The target is a bacterial redoxin domain-containing protein.

Target sequence: MTSSWKRSAATLAVFVITLAGCASQAQKGLEKPPSSKPASTRNAAPNFTLKDVDGKPVSLADYKGKVVLLNFWATWCGPCKIEIPWFIEFQKTYKDKGFTVIGVALDDEGWEAVKPYISDKQVNYPVVTGTTAVEQLYGGIDALPTTFIIDKEGRIANTHVGLVSRKEYESDINELLQ

Starting minibinder: DELERYGVTEEQYEEFKAAFRQVIRAVVARLGRPGPYEIRDELYEIFKDKLTDGQFRVLLGQFVYIRPKQ

Structure prediction before any mutation:
Amino acid sequence: MTSSWKRSAATLAVFVITLAGCASQAQKGLEKPPSSKPASTRNAAPNFTLKDVDGKPVSLADYKGKVVLLNFWATWCGPCKIEIPWFIEFQKTYKDKGFTVIGVALDDEGWEAVKPYISDKQVNYPVVTGTTAVEQLYGGIDALPTTFIIDKEGRIANTHVGLVSRKEYESDINELLQ
Amino acid sequence: DELERYGVTEEQYEEFKAAFRQVIRAVVARLGRPGPYEIRDELYEIFKDKLTDGQFRVLLGQFVYIRPKQ
């Protein structure tokens, strides 16, 4: 599902109109804003070990060397469900380039709710069920979705609260895969 | 269509969506953490004179679920 960008409020502040002498609109090269924090300011992502649907351990520390999209979600969370098809596609596109999604499901019913959901949607990335302890390590997960973008050194480069655009995620991923 | 049921126009949706993204970036940058209650409170201040409380709730729910405080 793509959101329509074309009706963004035209009443927002007009960006600088700069005439560089001979050419109007020569300011086409506005820099893309950085989407992630400078590396020197990043904090380590807290480690965890949780079990996937097959009972196999998944440890965040084992993913050092890869960019990780760590997504806290639930099967009943409407905005979470909008993002999952994008994450499936990101896993297909970027996995061989040193990337993975990890989904941390927070359903109170655990695998009873989560297992049929991920099977039905054909989720292709690691999913684990979360614990209160892991939520607390990440500062308390009080909103869903909450997504941490983790660099190859295991540090949090960006944090997203709620639904963001597919393009915003792609910008994060590509920036960190460089 | 819950947004239509509450009388939310496409223009209101797009304004809310843009504000949601701006507020998140500002709050996360300021606090160094997600800040979901701060995000909700700042959005409410922006829209309290433009939206009914029902419209605000259904719009916010398009983007995020926030746990009640204990």

Every structure and every change in binding described here comes from a computer model's assessment of predicted interfaces, and none has been measured.

## Round 1: Tyr37Asn

We begin in the binder's third helix with Tyr37Asn, which is predicted to diminish binding. The tyrosine lies against the target's Asp142, while the shorter asparagine finds no steady partner. The binder also shifts, losing the salt bridge from its Arg25 to target Glu168 and the packing of its Ile39 on target Val161. We keep the starting design.

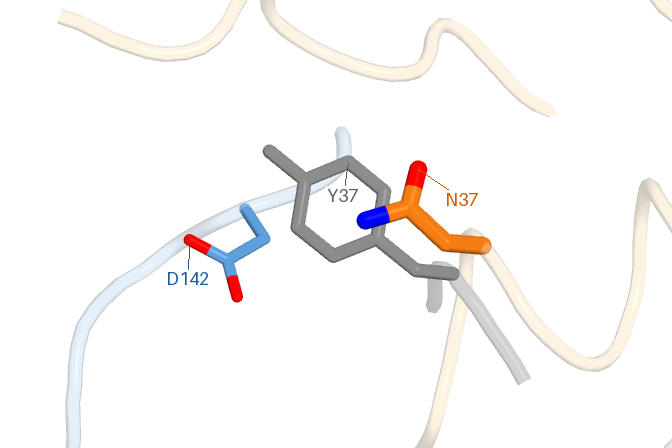
Tyr37Asn beside target Asp142, with the old side chain in gray, the new one in orange and the target's residues in blue. These views use one predicted model apiece and draw its polar contacts as dashes; the text goes by what most predictions agree on, which may be fewer bonds.

## Round 2: Tyr37Ala

With Tyr37Ala, the modelled interaction gets weaker than in the starting design. Alanine also fails to reach Asp142, and as the binder moves, its Pro34 leaves target Thr159 and its Ile39 leaves Val161. A polar and a nonpolar replacement both fall short, which suggests that the reach and broad face of the ring are what count. Tyr37 stays.

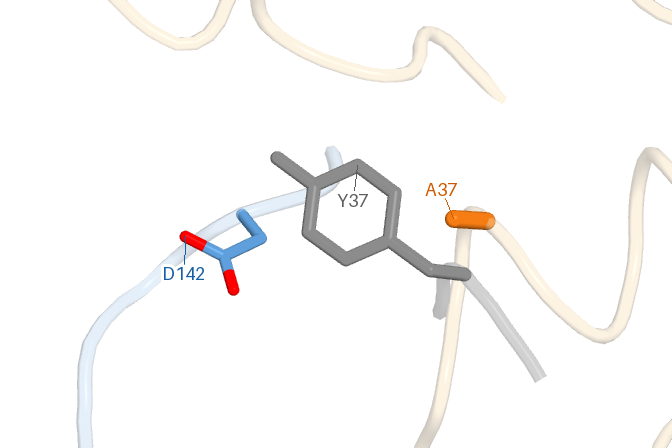
Tyr37Ala, shown with target Asp142.

## Round 3: Val64Ile

Now to the loop near the binder's C-terminus, where Val64Ile leaves predicted binding about the same. Valine rests on target Gly162, and the larger isoleucine touches Ala143 and Val161 as well. But the binder resettles, giving up the Arg25 salt bridge and the Ile39 packing, so gains and losses may cancel. We keep valine.

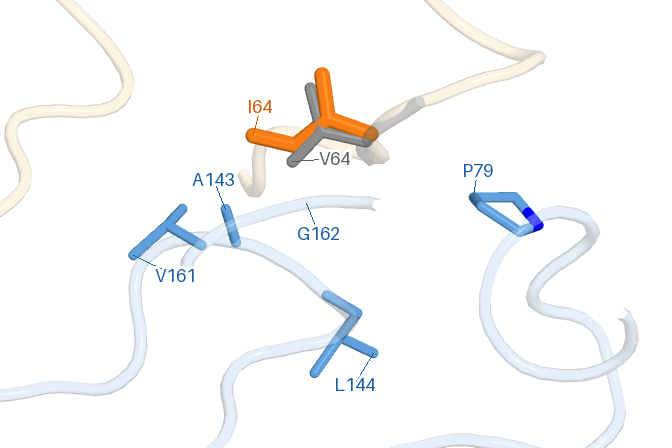
Val64Ile among target Pro79, Ala143, Leu144, Val161 and Gly162.

## Round 4: Arg25Ala

Arg25Ala, in the binder's second helix, makes no real difference to the modelled interaction. That is despite removing a salt bridge to target Glu168, and despite a shift that takes binder Phe20 off Gly162 and Ile39 off Val161. Perhaps the bridge adds little because binder Arg21 also pairs with that glutamate. With nothing gained, Arg25 remains.

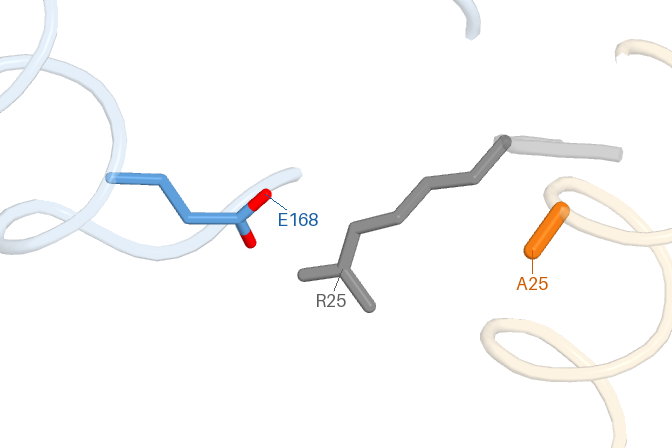
Arg25Ala, shown with target Glu168.

## Round 5: Tyr65Met

Back in the C-terminal loop, the binder carrying Tyr65Met is less likely to bind, by the model. Tyrosine packs against target Trp76, and its backbone hydrogen-bonds to that of Leu144. Methionine keeps both and also reaches Cys77 and Pro79, though the binder moves and the Arg25 bridge breaks. So touching more residues is no guarantee of improvement. A flexible chain may be a poorer partner for Trp76 than a broad, flat ring, and we stay with tyrosine.

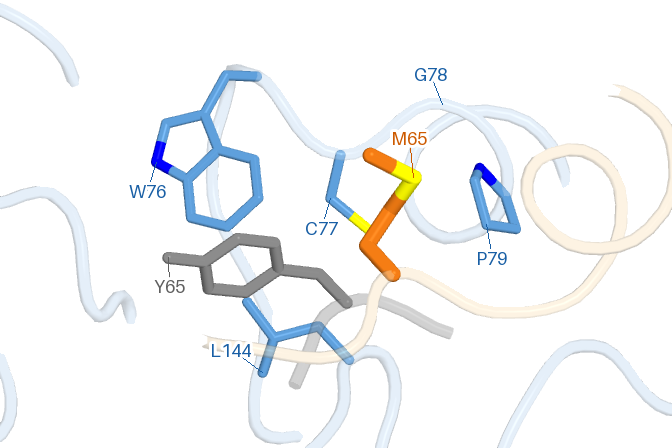
Tyr65Met near target Trp76, Cys77, Gly78, Pro79 and Leu144.

## Round 6: Arg67Thr

Further along that loop, Arg67Thr weakens the modelled interaction. Arginine forms a salt bridge with target Glu135, hydrogen-bonds to the backbone of Ile141, and holds Asp142 through packing and a backbone-to-backbone hydrogen bond. In a shifted pose, threonine keeps that hold on Asp142 and adds a hydrogen bond to its backbone, but loses Glu135 and Ile141. This acidic patch seems to call for length and positive charge, so arginine is retained.

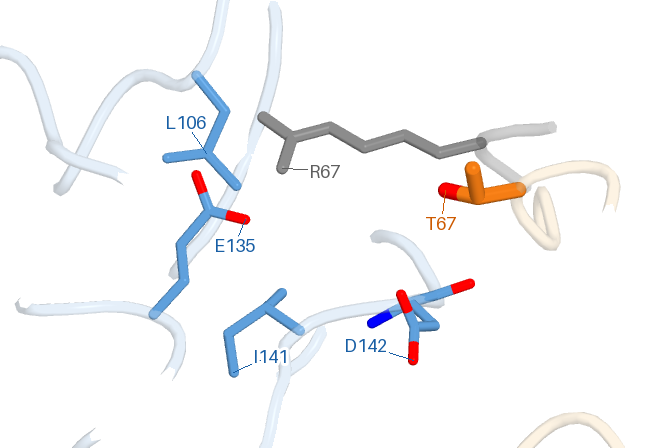
Arg67Thr with target Leu106, Glu135, Ile141 and Asp142.

## Round 7: Tyr65Trp

At position 65 again, Tyr65Trp is predicted to boost binding. Tryptophan preserves the contact with target Trp76 and the backbone bond to Leu144, and its larger ring system also packs against Ala143 and Leu144. As the binder adjusts, its Arg67 gains a salt bridge to Asp142, while its Pro34 comes off Thr159. The wider aromatic surface and the new charge pair plausibly both help. This becomes the best design so far, and we carry Trp65 forward.

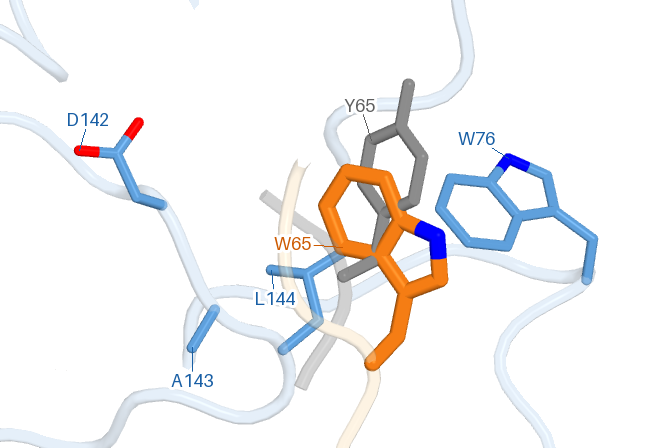
Tyr65Trp alongside target Trp76, Asp142, Ala143 and Leu144.

## Round 8: Val64Thr

Next door, Val64Thr makes the Trp65 design less likely to bind, by the model. Threonine is nearly the shape of valine, with a hydroxyl in place of one methyl. It gains a hydrogen bond to the backbone of target Leu144 but gives up the packing on Gly162. Since isoleucine is tolerated here, the site probably prefers a nonpolar group, and the new bond may not repay the cost of taking a hydroxyl out of water. Valine stays.

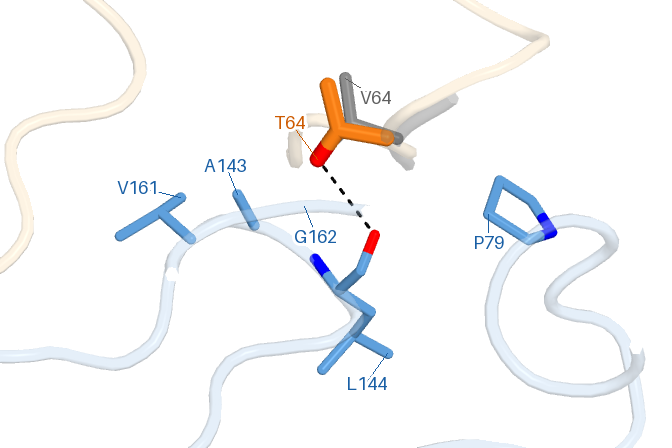
Val64Thr surrounded by target Pro79, Ala143, Leu144, Val161 and Gly162.

## Round 9: Asp41Glu

In the binder's third helix, Asp41Glu leaves the modelled interaction essentially unchanged. Neither residue makes lasting contact with the target, so lengthening the side chain while keeping its charge has little to act on. The substitution is not carried forward.

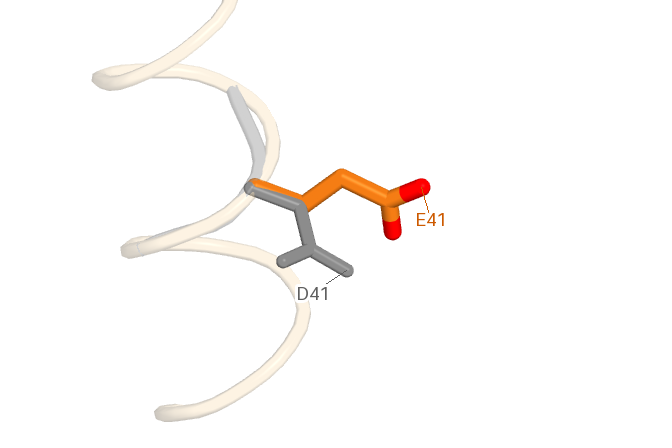
Asp41Glu, with the old binder laid onto the new pose and no target residue near enough to draw.

## Round 10: Trp65His

With Trp65His, the modelled interaction gets much weaker than in the best design so far. Histidine still meets target Trp76 and keeps the backbone bond to Leu144, but no longer packs on Ala143 or Leu144. The binder shifts, Arg67 loses its bridge to Asp142, and Pro34 returns to Thr159, undoing the contact changes that came with tryptophan. Being aromatic is apparently not enough when the ring is small and polar. We keep Trp65.

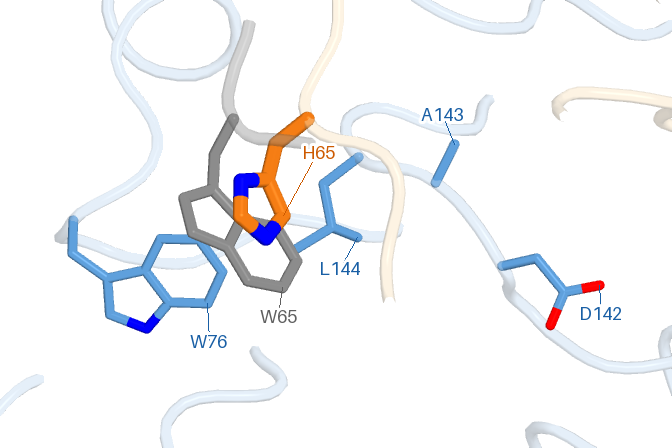
Trp65His beside target Trp76, Asp142, Ala143 and Leu144.

## Round 11: Pro34Val

Pro34Val, in the loop before the binder's third helix, neither boosts nor diminishes predicted binding to any clear degree. The pose moves, but valine rests on target Val161 just as proline does. A small nonpolar side chain seems sufficient, with no special need for proline's rigid ring. The design keeps Pro34.

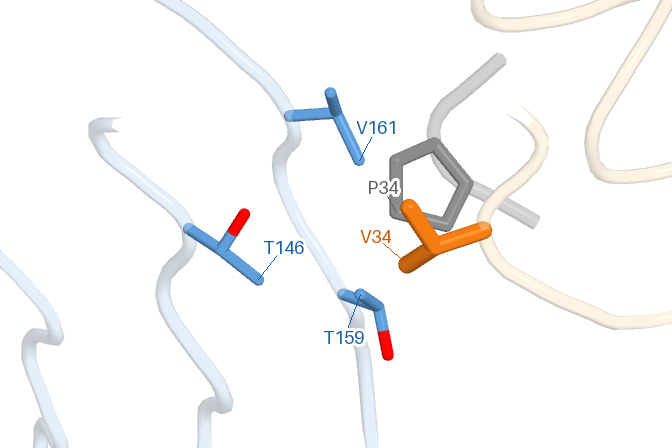
Pro34Val near target Thr146, Thr159 and Val161.

## Round 12: Phe63Ile

In the binder's fourth helix, Phe63Ile is predicted to diminish binding. Both residues pack on target Leu163 and form a backbone hydrogen bond with it, so the contacts alone don't explain the loss. The binder does shift, and a branched side chain may cover the leucine less well than a flat ring. Phenylalanine is retained.

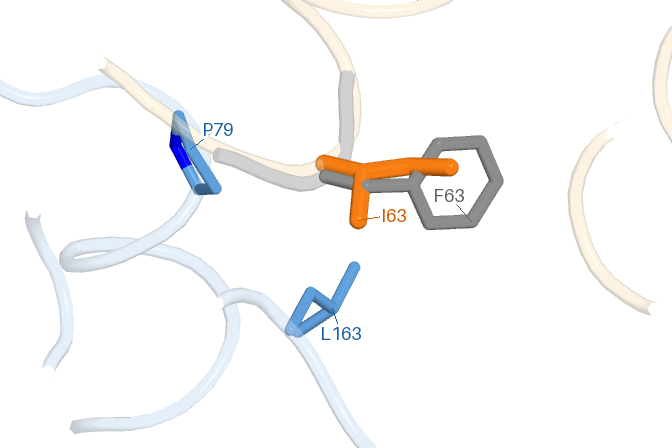
Phe63Ile with target Pro79 and Leu163, the old binder laid onto the new pose.

## Round 13: Arg67Gln

The binder with Arg67Gln is less likely to bind, by the model, than the best design so far. Glutamine keeps the packing and backbone bond with target Asp142, but loses the salt bridges to Glu135 and Asp142 and the hydrogen bond to Ile141. The shifted pose brings binder Val28 onto Thr159, evidently without making up the difference. As with threonine, a shorter, neutral side chain appears unable to do arginine's job, and Arg67 stays.

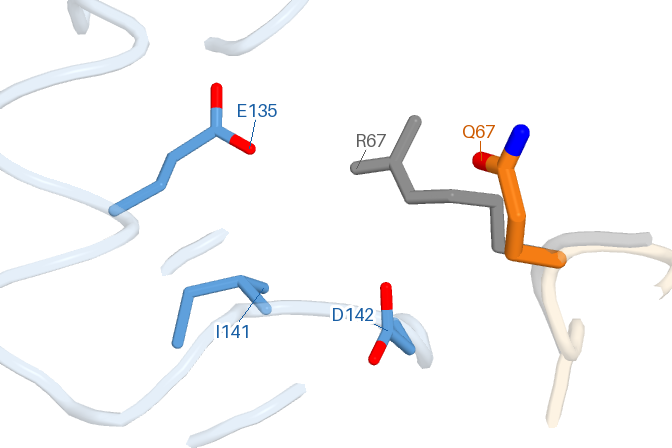
Arg67Gln facing target Glu135, Ile141 and Asp142.

## Round 14: Glu45Asp

Predicted binding holds about level with Glu45Asp, in the binder's third helix. Glutamate only grazes target Lys6, and the shorter aspartate has no steady contact. Opposite charges that scarcely meet probably contribute little in the first place. We leave Glu45 as it is.

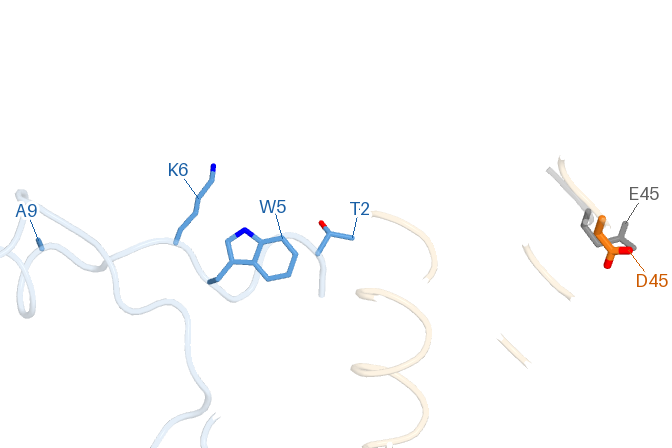
Glu45Asp near target Thr2, Trp5, Lys6 and Ala9.

## Round 15: Ile24Ser

In the binder's second helix, Ile24Ser makes the modelled interaction stronger. Isoleucine packs on target Val161, whereas the small, polar serine only brushes it, so the local contact doesn't account for the gain. The binder resettles, with its Val28 coming onto Thr159 and its Pro34 leaving Val161. Removing bulk may let the helix sit more comfortably against this target strand, although the Val28 contact also appears with Arg67Gln and is no guarantee by itself. Ser24 joins Trp65 in the best design so far.

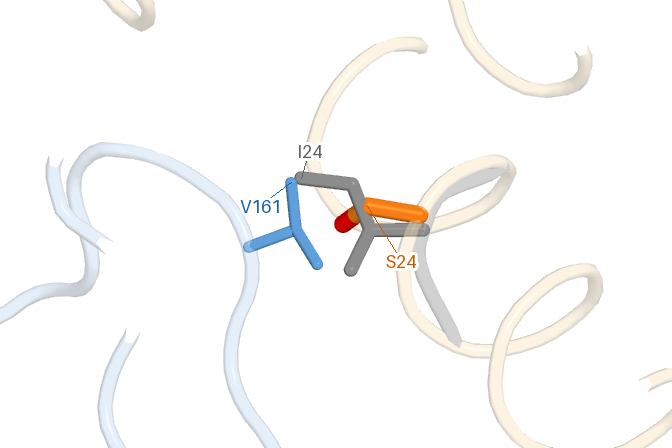
Ile24Ser beside target Val161, with the old binder laid onto the new pose.

## Round 16: Arg21Met

On the same helix, Arg21Met leaves the binder about as likely to bind, by the model. Arginine's salt bridge to target Glu168 gives way to methionine packing on Leu163 and Val164, and binder Ser24 picks up a hydrogen bond to the backbone of Val161. These new contacts seem to be a roughly even trade for the charge pair. We keep Arg21.

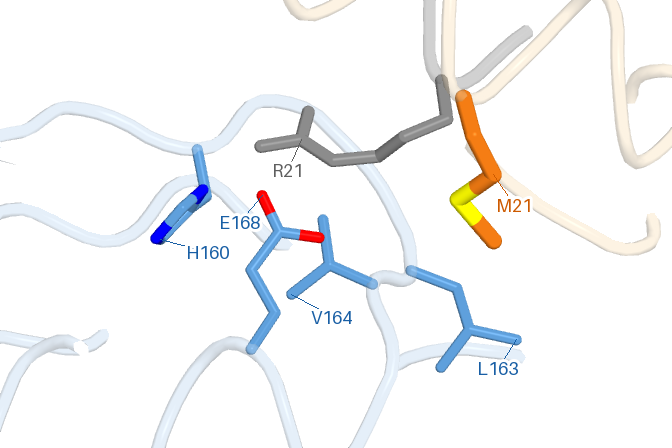
Arg21Met among target His160, Leu163, Val164 and Glu168.

## What this target wants

The best design overall carries Ile24Ser and Tyr65Trp. It is predicted to bind much more strongly than the starting design, and the model is confident in its interface.

Final sequence: DELERYGVTEEQYEEFKAAFRQVSRAVVARLGRPGPYEIRDELYEIFKDKLTDGQFRVLLGQFVWIRPKQ

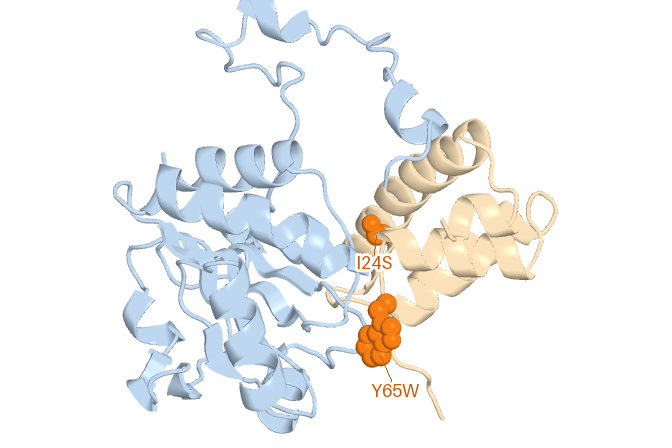
The whole final complex, with the target in pale blue, the binder in pale orange and the side chains that differ from the start as orange spheres.

The predictions put much of the weight on binder positions 63 to 67, whose backbone hydrogen-bonds to target Leu163, Leu144 and Asp142. Those bonds survive in several designs with weaker predicted binding, so the side chains matter too. The model favors phenylalanine over isoleucine at 63, against Leu163, and a nonpolar valine or isoleucine at 64, over Gly162. At 65 it favors the large ring system of tryptophan, spanning Trp76, Ala143 and Leu144. At 67 it favors arginine, long and positive enough to engage Glu135 and Asp142.

Outside that stretch, the predictions favor tyrosine at binder position 37, against Asp142, and a small serine over isoleucine at 24, beside Val161. There is more freedom at 34, 41 and 45, at least for the modest changes tried. Either Arg21 or Arg25 can give up its bridge to Glu168 at little predicted cost, though removing both is untested.

What to avoid, by the model, is shrinking the side chain at 37, putting histidine or methionine at 65, adding a hydroxyl at 64, or trading the arginine at 67 for something shorter and neutral.